The target is ferredoxin from Candidatus Woesearchaeota archaeon.

Target sequence: MKQYKIVFDRKACIGAYSCAAVAEDIWNFDNKENKVDIKLAGMKGDKEKQEVIIDESMLQKALDSAEVCPVQVIKIIDLETGEEVKRS

Starting minibinder sequence: SYEALAEFTNLEELSDAGAELIAERGSPEDAEEFRRLVAEIARERKRDPEKAMEAFRQVAILLVRIRRNHPRFELRRIREILRRLWRLLNQ

Folding the sequences together gives this model.
């Protein structure tokens, strides 16, 4: 099964909310810090950086949330190649 | 076009260009809401930055909502509007 990793630089997140607006099932907004957190099961990380492994069924939604981020702090890694999945 | 939005250097110009694009894809009411939110950001960015950021988040919500009804309103365009707005907010 093909798997991917969401890599989120939370330290650099500005709290724009656009990723959460696109993908509510991936992103939760933290009102205390005004940043998002990955809310998917298997998330690893902390206030500075977060990661989670997803399967290909979630790939497009993850890519959409990364695309809409105005400061581009969300990356999607193809775990088979180790390379970032390119956007359109 | 995306390039025209990228060339604007102040919030008023961004507000006018953004509202015009929104009117093509959304509704006149959506364009009016976009203008009100940008004006609120301009008004609050120095005196109450948290309030300006709340308005910024409301812009993001509005643009994503417009895309749900008009999928040709590209995510790249939403990103570019938000990126320009963010950069102008921090001038």
């Amino acid at each position: 099964m093909k798997q991917y990793k969401i890599v989120f630089d939370r330290k650099a997140c500005i709290g724009a909310y656009s990723c959460a607006a696109v993908a509510e099932d991936i992103w939760n907004f933290d009102n205390k810090e005004n940043k998002v957190d990955i809310k998917l099961a298997g998330m690893k990380g902390d206030k500075e950086k977060q990661e989670v492994i997803i399967d290909e069924s979630m790939l497009q939604k993850a890519l959409d949330s990364a695309e809409v981020c105005p400061v581009q702090v969300i990356k999607i890694i193809d775990l088979e190649t180790g390379e970032e999945v390119k956007r359109s | 076009s995306y390039e025209a939005l990228a060339e604007f250097t102040n919030l008023e110009e961004l507000s006018d260009a953004g509202a015009e694009l929104i009117a093509e894809r959304g509704s006149p009411e959506d364009a009016e809401e976009f203008r009100r939110l940008v004006a609120e950001i301009a008004r609050e960015r120095k005196r109450d930055p948290e309030k300006a950021m709340e308005a910024f988040r409301q812009v993001a919500i509005l643009l994503v909502r417009i895309r749900r009804n008009h999928p040709r309103f590209e995510l790249r365009r939403i990103r570019e509007i938000l990126r320009r707005l963010w950069r102008l907010l921090n001038q």

All structures and binding effects described here are model predictions, and experiments might show otherwise.

The binder variant F56Q+A60L+R76Q+I78L scores far below the starting design, which remains the baseline. In that design, F56, A60 and I78 rest against target A16, S18 and V68, respectively, while R76 only grazes target E67. The variant cannot be placed reliably, so its contacts are unknown. Losing an aromatic ring at 56 or crowding position 60 could be responsible.

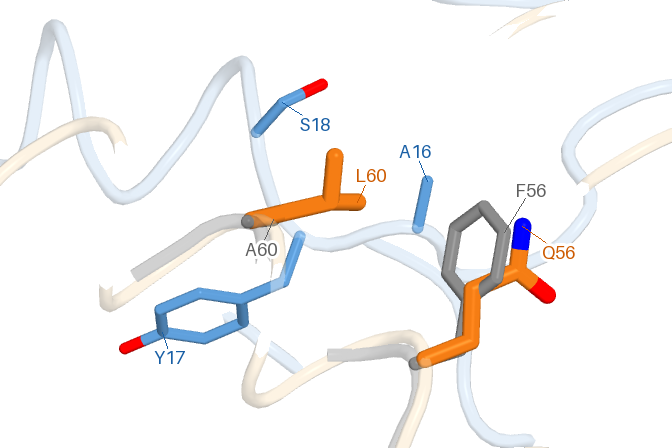
A60L and F56Q, overlaid on the baseline pose, with old side chains in gray, new ones in orange, and target A16, Y17 and S18 in blue. Each close-up shows one of several predicted models, with close polar atoms joined by dashes; the discussion ignores those that don't recur across predictions.

M53F+I61E+L75I+R79E is predicted to diminish binding sharply. In the baseline, M53 brushes target I14 and G15, I61 lies against target Y17, L75 covers target D64, E67 and V68, and R79 forms a salt bridge with that same E67. No dependable pose emerges for the variant. Glutamate at 79 would plausibly turn attraction into repulsion, and glutamate at 61 would put a charge into a nonpolar contact.

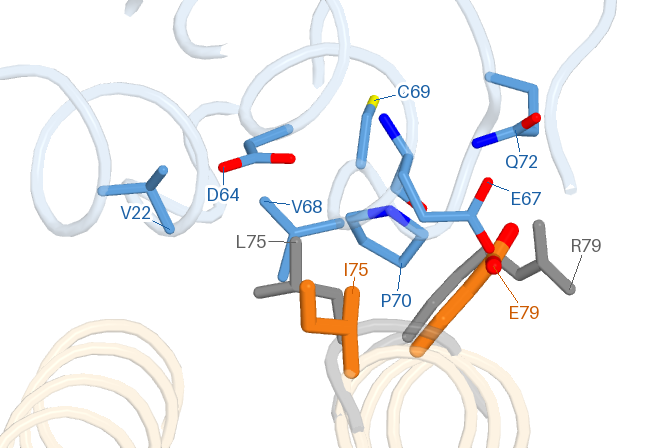
R79E and L75I, overlaid on the baseline pose, near target D64, E67 and V68.

F56Y+A60S+I61V+W86Y is computed to be favorable and becomes the baseline. Y56, V61 and Y86 retain their predecessors' contacts with target A16, Y17 and I14. S60 still fits against target S18 and adds a hydrogen bond to the backbone of target A16. Serine supplies a hydroxyl with little extra bulk, which may suit a position so close to the target's main chain, although the gain cannot be assigned to one substitution.

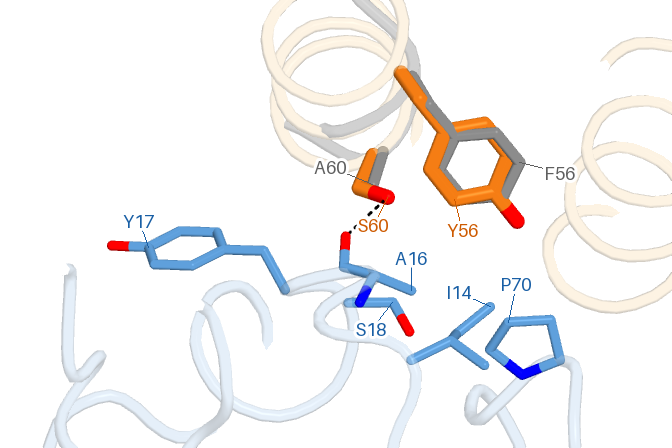
A60S and F56Y beside target A16, Y17 and S18.

A large predicted loss follows from E50Y+Y56D+R57S+R83Q. Binder R57 normally lies along target G15, A16, Y17 and F29 and hydrogen-bonds to the G15 backbone, whereas the short S57 reaches only Y17. D56 nearly loses touch with target A16, and position 50 has no lasting contact in either form. Q83 gains a hydrogen bond to the backbone of target P70, apparently too little to offset the loss of two large interface side chains.

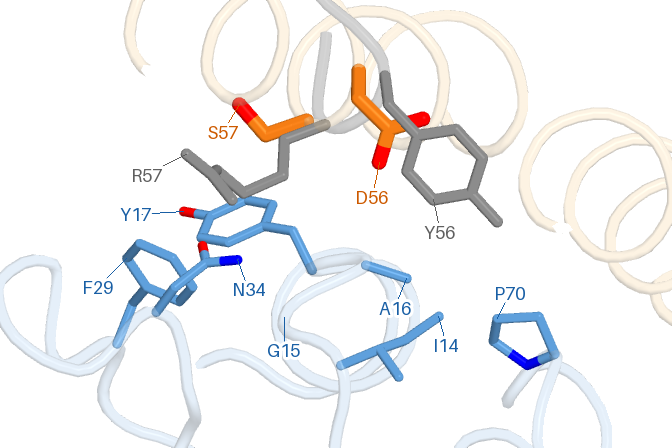
R57S and Y56D with target G15, A16, Y17 and F29.

The calculation disfavors M53R+R57L+L82I+R83H. L57 meets target Y17 and A21, but its side chain cannot donate arginine's hydrogen bond. In a shifted pose, R53 reaches target Y17, I82 adds target S18 and V68 to its contact with P70, and H83 settles against that proline. Binder S60 trades its bond to target A16 for one to S18, while binder Y56 bonds to the A16 backbone. These new contacts seem to compensate only partly for the original arrangement.

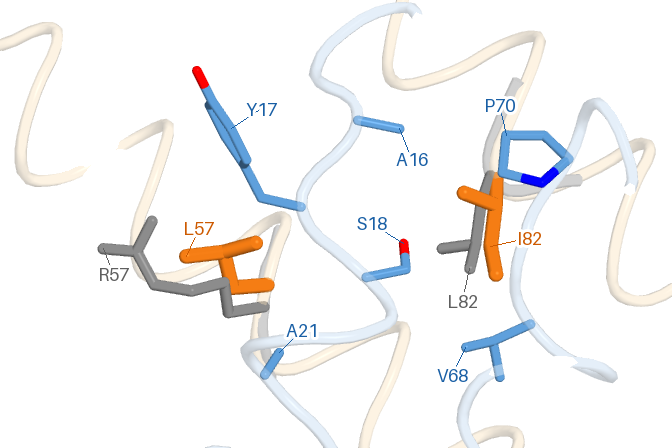
R57L and L82I near target Y17, A21, V68 and P70, with the baseline binder overlaid on the new pose.

V64M+R68K+L75F+R79Q is computed to be strongly unfavorable. The larger M64 and F75 both find nonpolar partners, including target V68. However, K68 loses the hydrogen bond that R68 makes to the backbone of target A21. Q79 bonds to the backbone of target P70 but gives up both the salt bridge and the backbone hydrogen bond of R79 to target E67. Broader packing appears to be a poor exchange for these polar links.

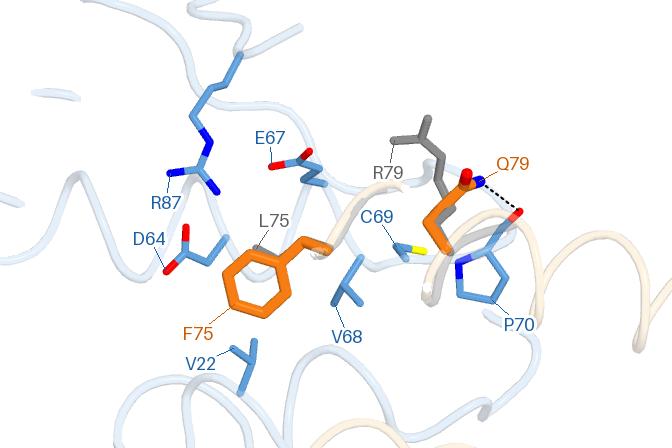
R79Q and L75F with target V22, E67, V68 and P70.

N10S+K46R+E74P+R84E is predicted to boost binding, and all four substitutions enter the baseline. None of these binder positions touches the target steadily before or after, so their contacts do not explain the gain. One possibility is that P74 stiffens the loop leading into the binder's fourth helix, which carries much of the interface, but no variant tests it alone.

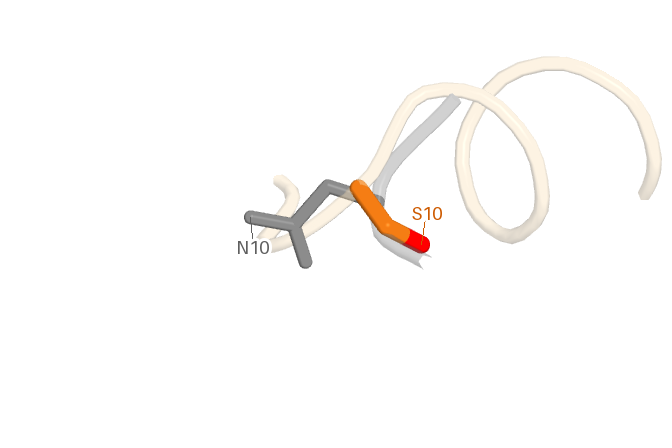
N10S on the binder, with no target residue near enough to be drawn.

R57K+S60Y+R79Q+L82V scores far below this new baseline. K57 keeps the positive charge but loses the bond to target G15 and the contact with target F29, suggesting that arginine's reach and flat guanidinium group matter. The bulky Y60 lacks serine's bond to target A16, and Q79 holds the backbone of target E67 without a salt bridge. V82 stays on target P70. The binder shifts, and although its R67 now pairs with target E67, its R68 releases target A21.

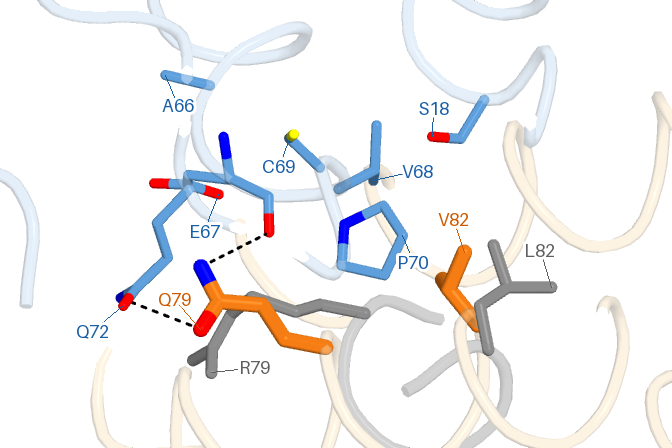
R79Q and L82V beside target E67, P70 and Q72.

For R57S+V64W+L75H+R79K, the predicted loss is large. S57 bonds to the backbone of target G15 but no longer spans Y17 and F29. As the pose moves, W64 leaves target V22 and extends to E24 and F29, and binder I78 comes off target V68. H75 hydrogen-bonds to target D64, and K79 forms salt bridges with target D64 and E67. Additional charge pairing evidently does not make up for a disturbed fit.

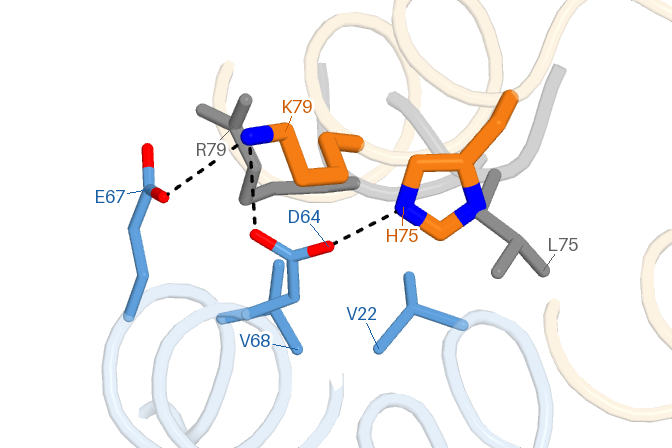
R79K and L75H near target V22, D64 and E67, with the baseline binder overlaid on the new pose.

R57I+R68E+I78M+L82T is strongly disfavored by the calculation. I57 retains only target Y17, and E68 has no stable partner, so the arginine hydrogen bonds to the target backbone at G15 and A21 both disappear. Neither replacement side chain is suited to donating such a bond, a likely source of the loss. M78 also makes only glancing contact with target V68, while T82 remains on target P70.

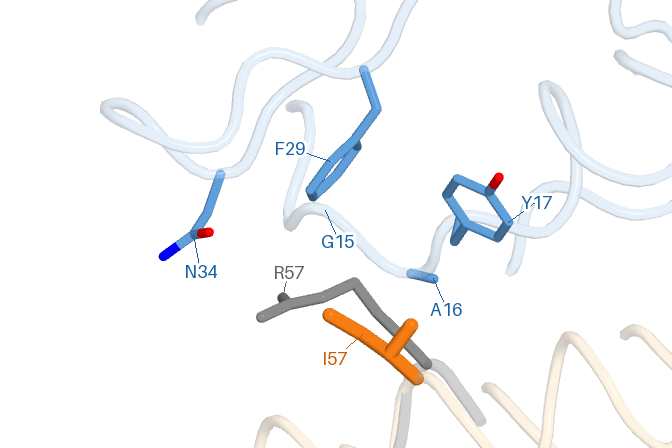
R57I with target G15, A16, Y17 and F29.

V64W+R68I+R83V+Y86I is predicted to diminish binding greatly. W64 meets target Y17 and A21 in place of A21 and V22, and I68 loses the bond to target A21. V83 moves from target P70 to E67, and I86 leaves target I14 for V68 and P70. Even the unchanged binder R57 loses its hold on target G15's backbone and on Y17 and F29, showing how substitutions can disrupt other contacts by repositioning the binder.

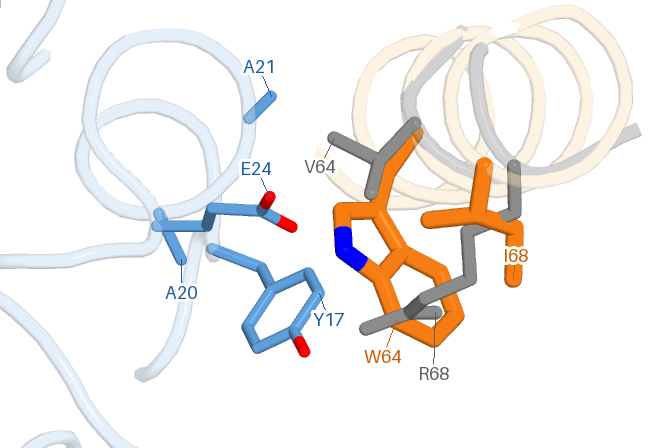
V64W and R68I near target Y17, A21 and E24, with the baseline binder overlaid on the new pose.

The variant Y56L+R76M+R79Q+L82M is computed to be highly unfavorable. L56 scarcely reaches target A16, and M76 loses a marginal contact with target E67. Q79 abandons target E67 and V68, engaging only Q72, while M82 moves from target P70 to V68. In the altered pose, binder R57 and S60 also lose their bonds to the target backbone, so the damage probably involves both interface helices.

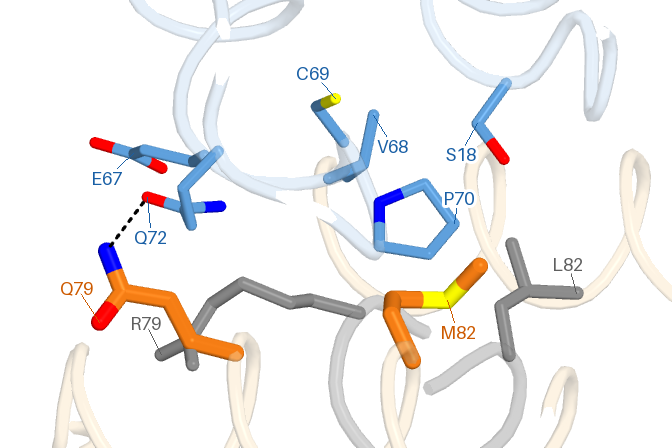
R79Q and L82M with target E67, V68, P70 and Q72.

V64T+L75F+R76M+I78V brings a large predicted loss. T64, F75 and V78 nevertheless keep the same target partners as the residues they replace. Only two links to target E67 vanish: the light touch of binder R76 and the backbone hydrogen bond from binder R79. The contacts do not readily explain so large an effect, though side-chain size and polarity may alter how snugly the same partners fit.

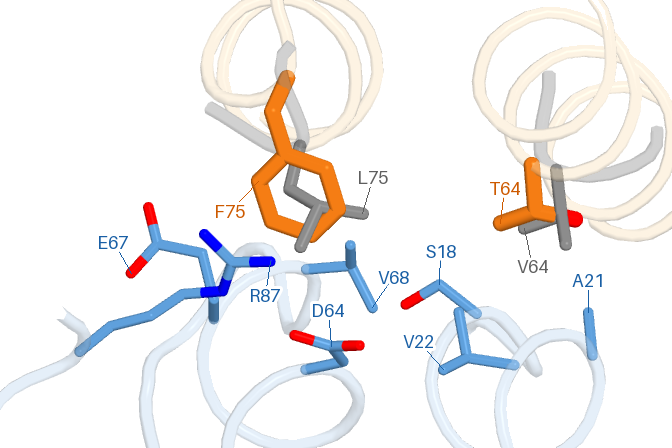
L75F and V64T beside target A21, V22, D64, E67 and V68.

The calculation heavily disfavors Y56L+V64M+R68Y+R79V. It yields no trustworthy pose, so only what is removed can be described: the ring against target A16, the compact valine on target A21 and V22, and the arginines that bond to target A21 and E67. Their combined loss may leave too little to orient the binder.

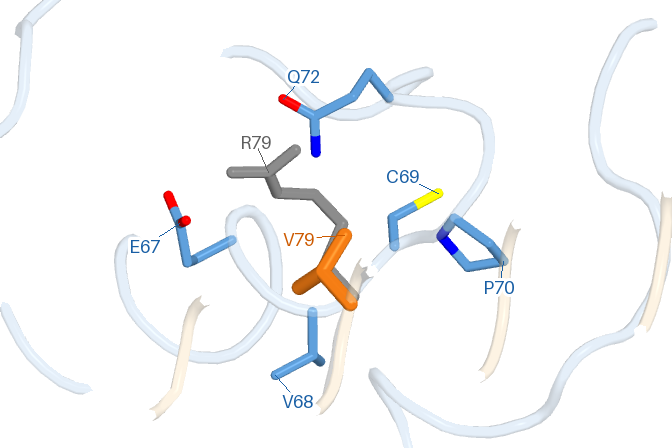
R79V, overlaid on the baseline pose, near target E67, V68 and Q72.

Y56Q+V61G+V64L+Y86H scores far below the baseline. Q56 only skims target A16, and G61 has no side chain to lay against target Y17; glycine may also weaken the helix. The binder moves, taking L64 to target E24 and F29 and carrying H86 from target I14 to P70 and a hydrogen bond with S18. Reduced nonpolar coverage of the target's I14 to Y17 loop is a plausible cause.

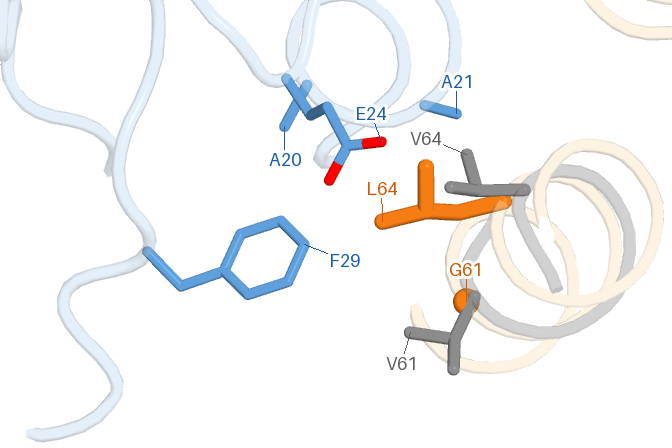
V64L and V61G near target A21, E24 and F29, with the baseline binder overlaid on the new pose.

R68L+L75H+R79K+R83E is predicted to diminish binding severely. L68 loses the bond to target A21, and H75 gains a hydrogen bond to target E67 while giving up target D64 and V68. E83 stays on target P70. K79 touches target V68 and Q72 but no longer engages E67, suggesting that a positive charge alone does not reproduce arginine's role here.

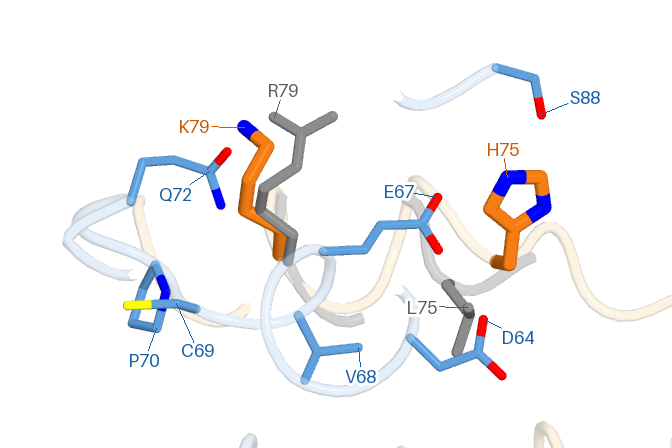
R79K and L75H with target D64, E67, V68 and Q72.

The best design overall carries F56Y+A60S+I61V+W86Y together with N10S+K46R+E74P+R84E. It scores above the starting design, and its interface is predicted with confidence.

Final sequence: SYEALAEFTSLEELSDAGAELIAERGSPEDAEEFRRLVAEIARERRRDPEKAMEAYRQVSVLLVRIRRNHPRFPLRRIREILRELYRLLNQ

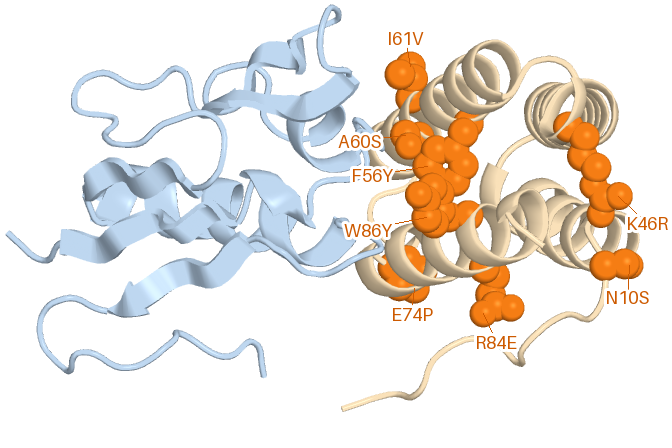
The final complex, with the target in pale blue, the binder in pale orange, and side chains that differ from the start as orange spheres.

Against this ferredoxin, the predictions favor a binder whose third and fourth helices combine close packing with hydrogen bonds to exposed target backbone. Arginine is preferred at binder positions 57, 68 and 79, where it bonds to target G15, A21 and E67, respectively, with a salt bridge to E67 as well. A small hydrogen-bonding serine suits position 60, beside target A16 and S18.

Around these links, the predictions favor aromatic rings at binder 56 and 86 for target A16 and I14, and compact valines at 61 and 64 for target Y17, A21 and V22. The binder's aliphatic L75, I78 and L82 cover target V68 and P70, with binder R83 also resting on the proline. Because substitutions come in groups, each preference is an inference. The calculations argue against replacing the three anchoring arginines, even with lysine, adding much bulk at 60, 64 or 75, removing the ring at 56, or accepting new contacts at the cost of the backbone hydrogen bonds.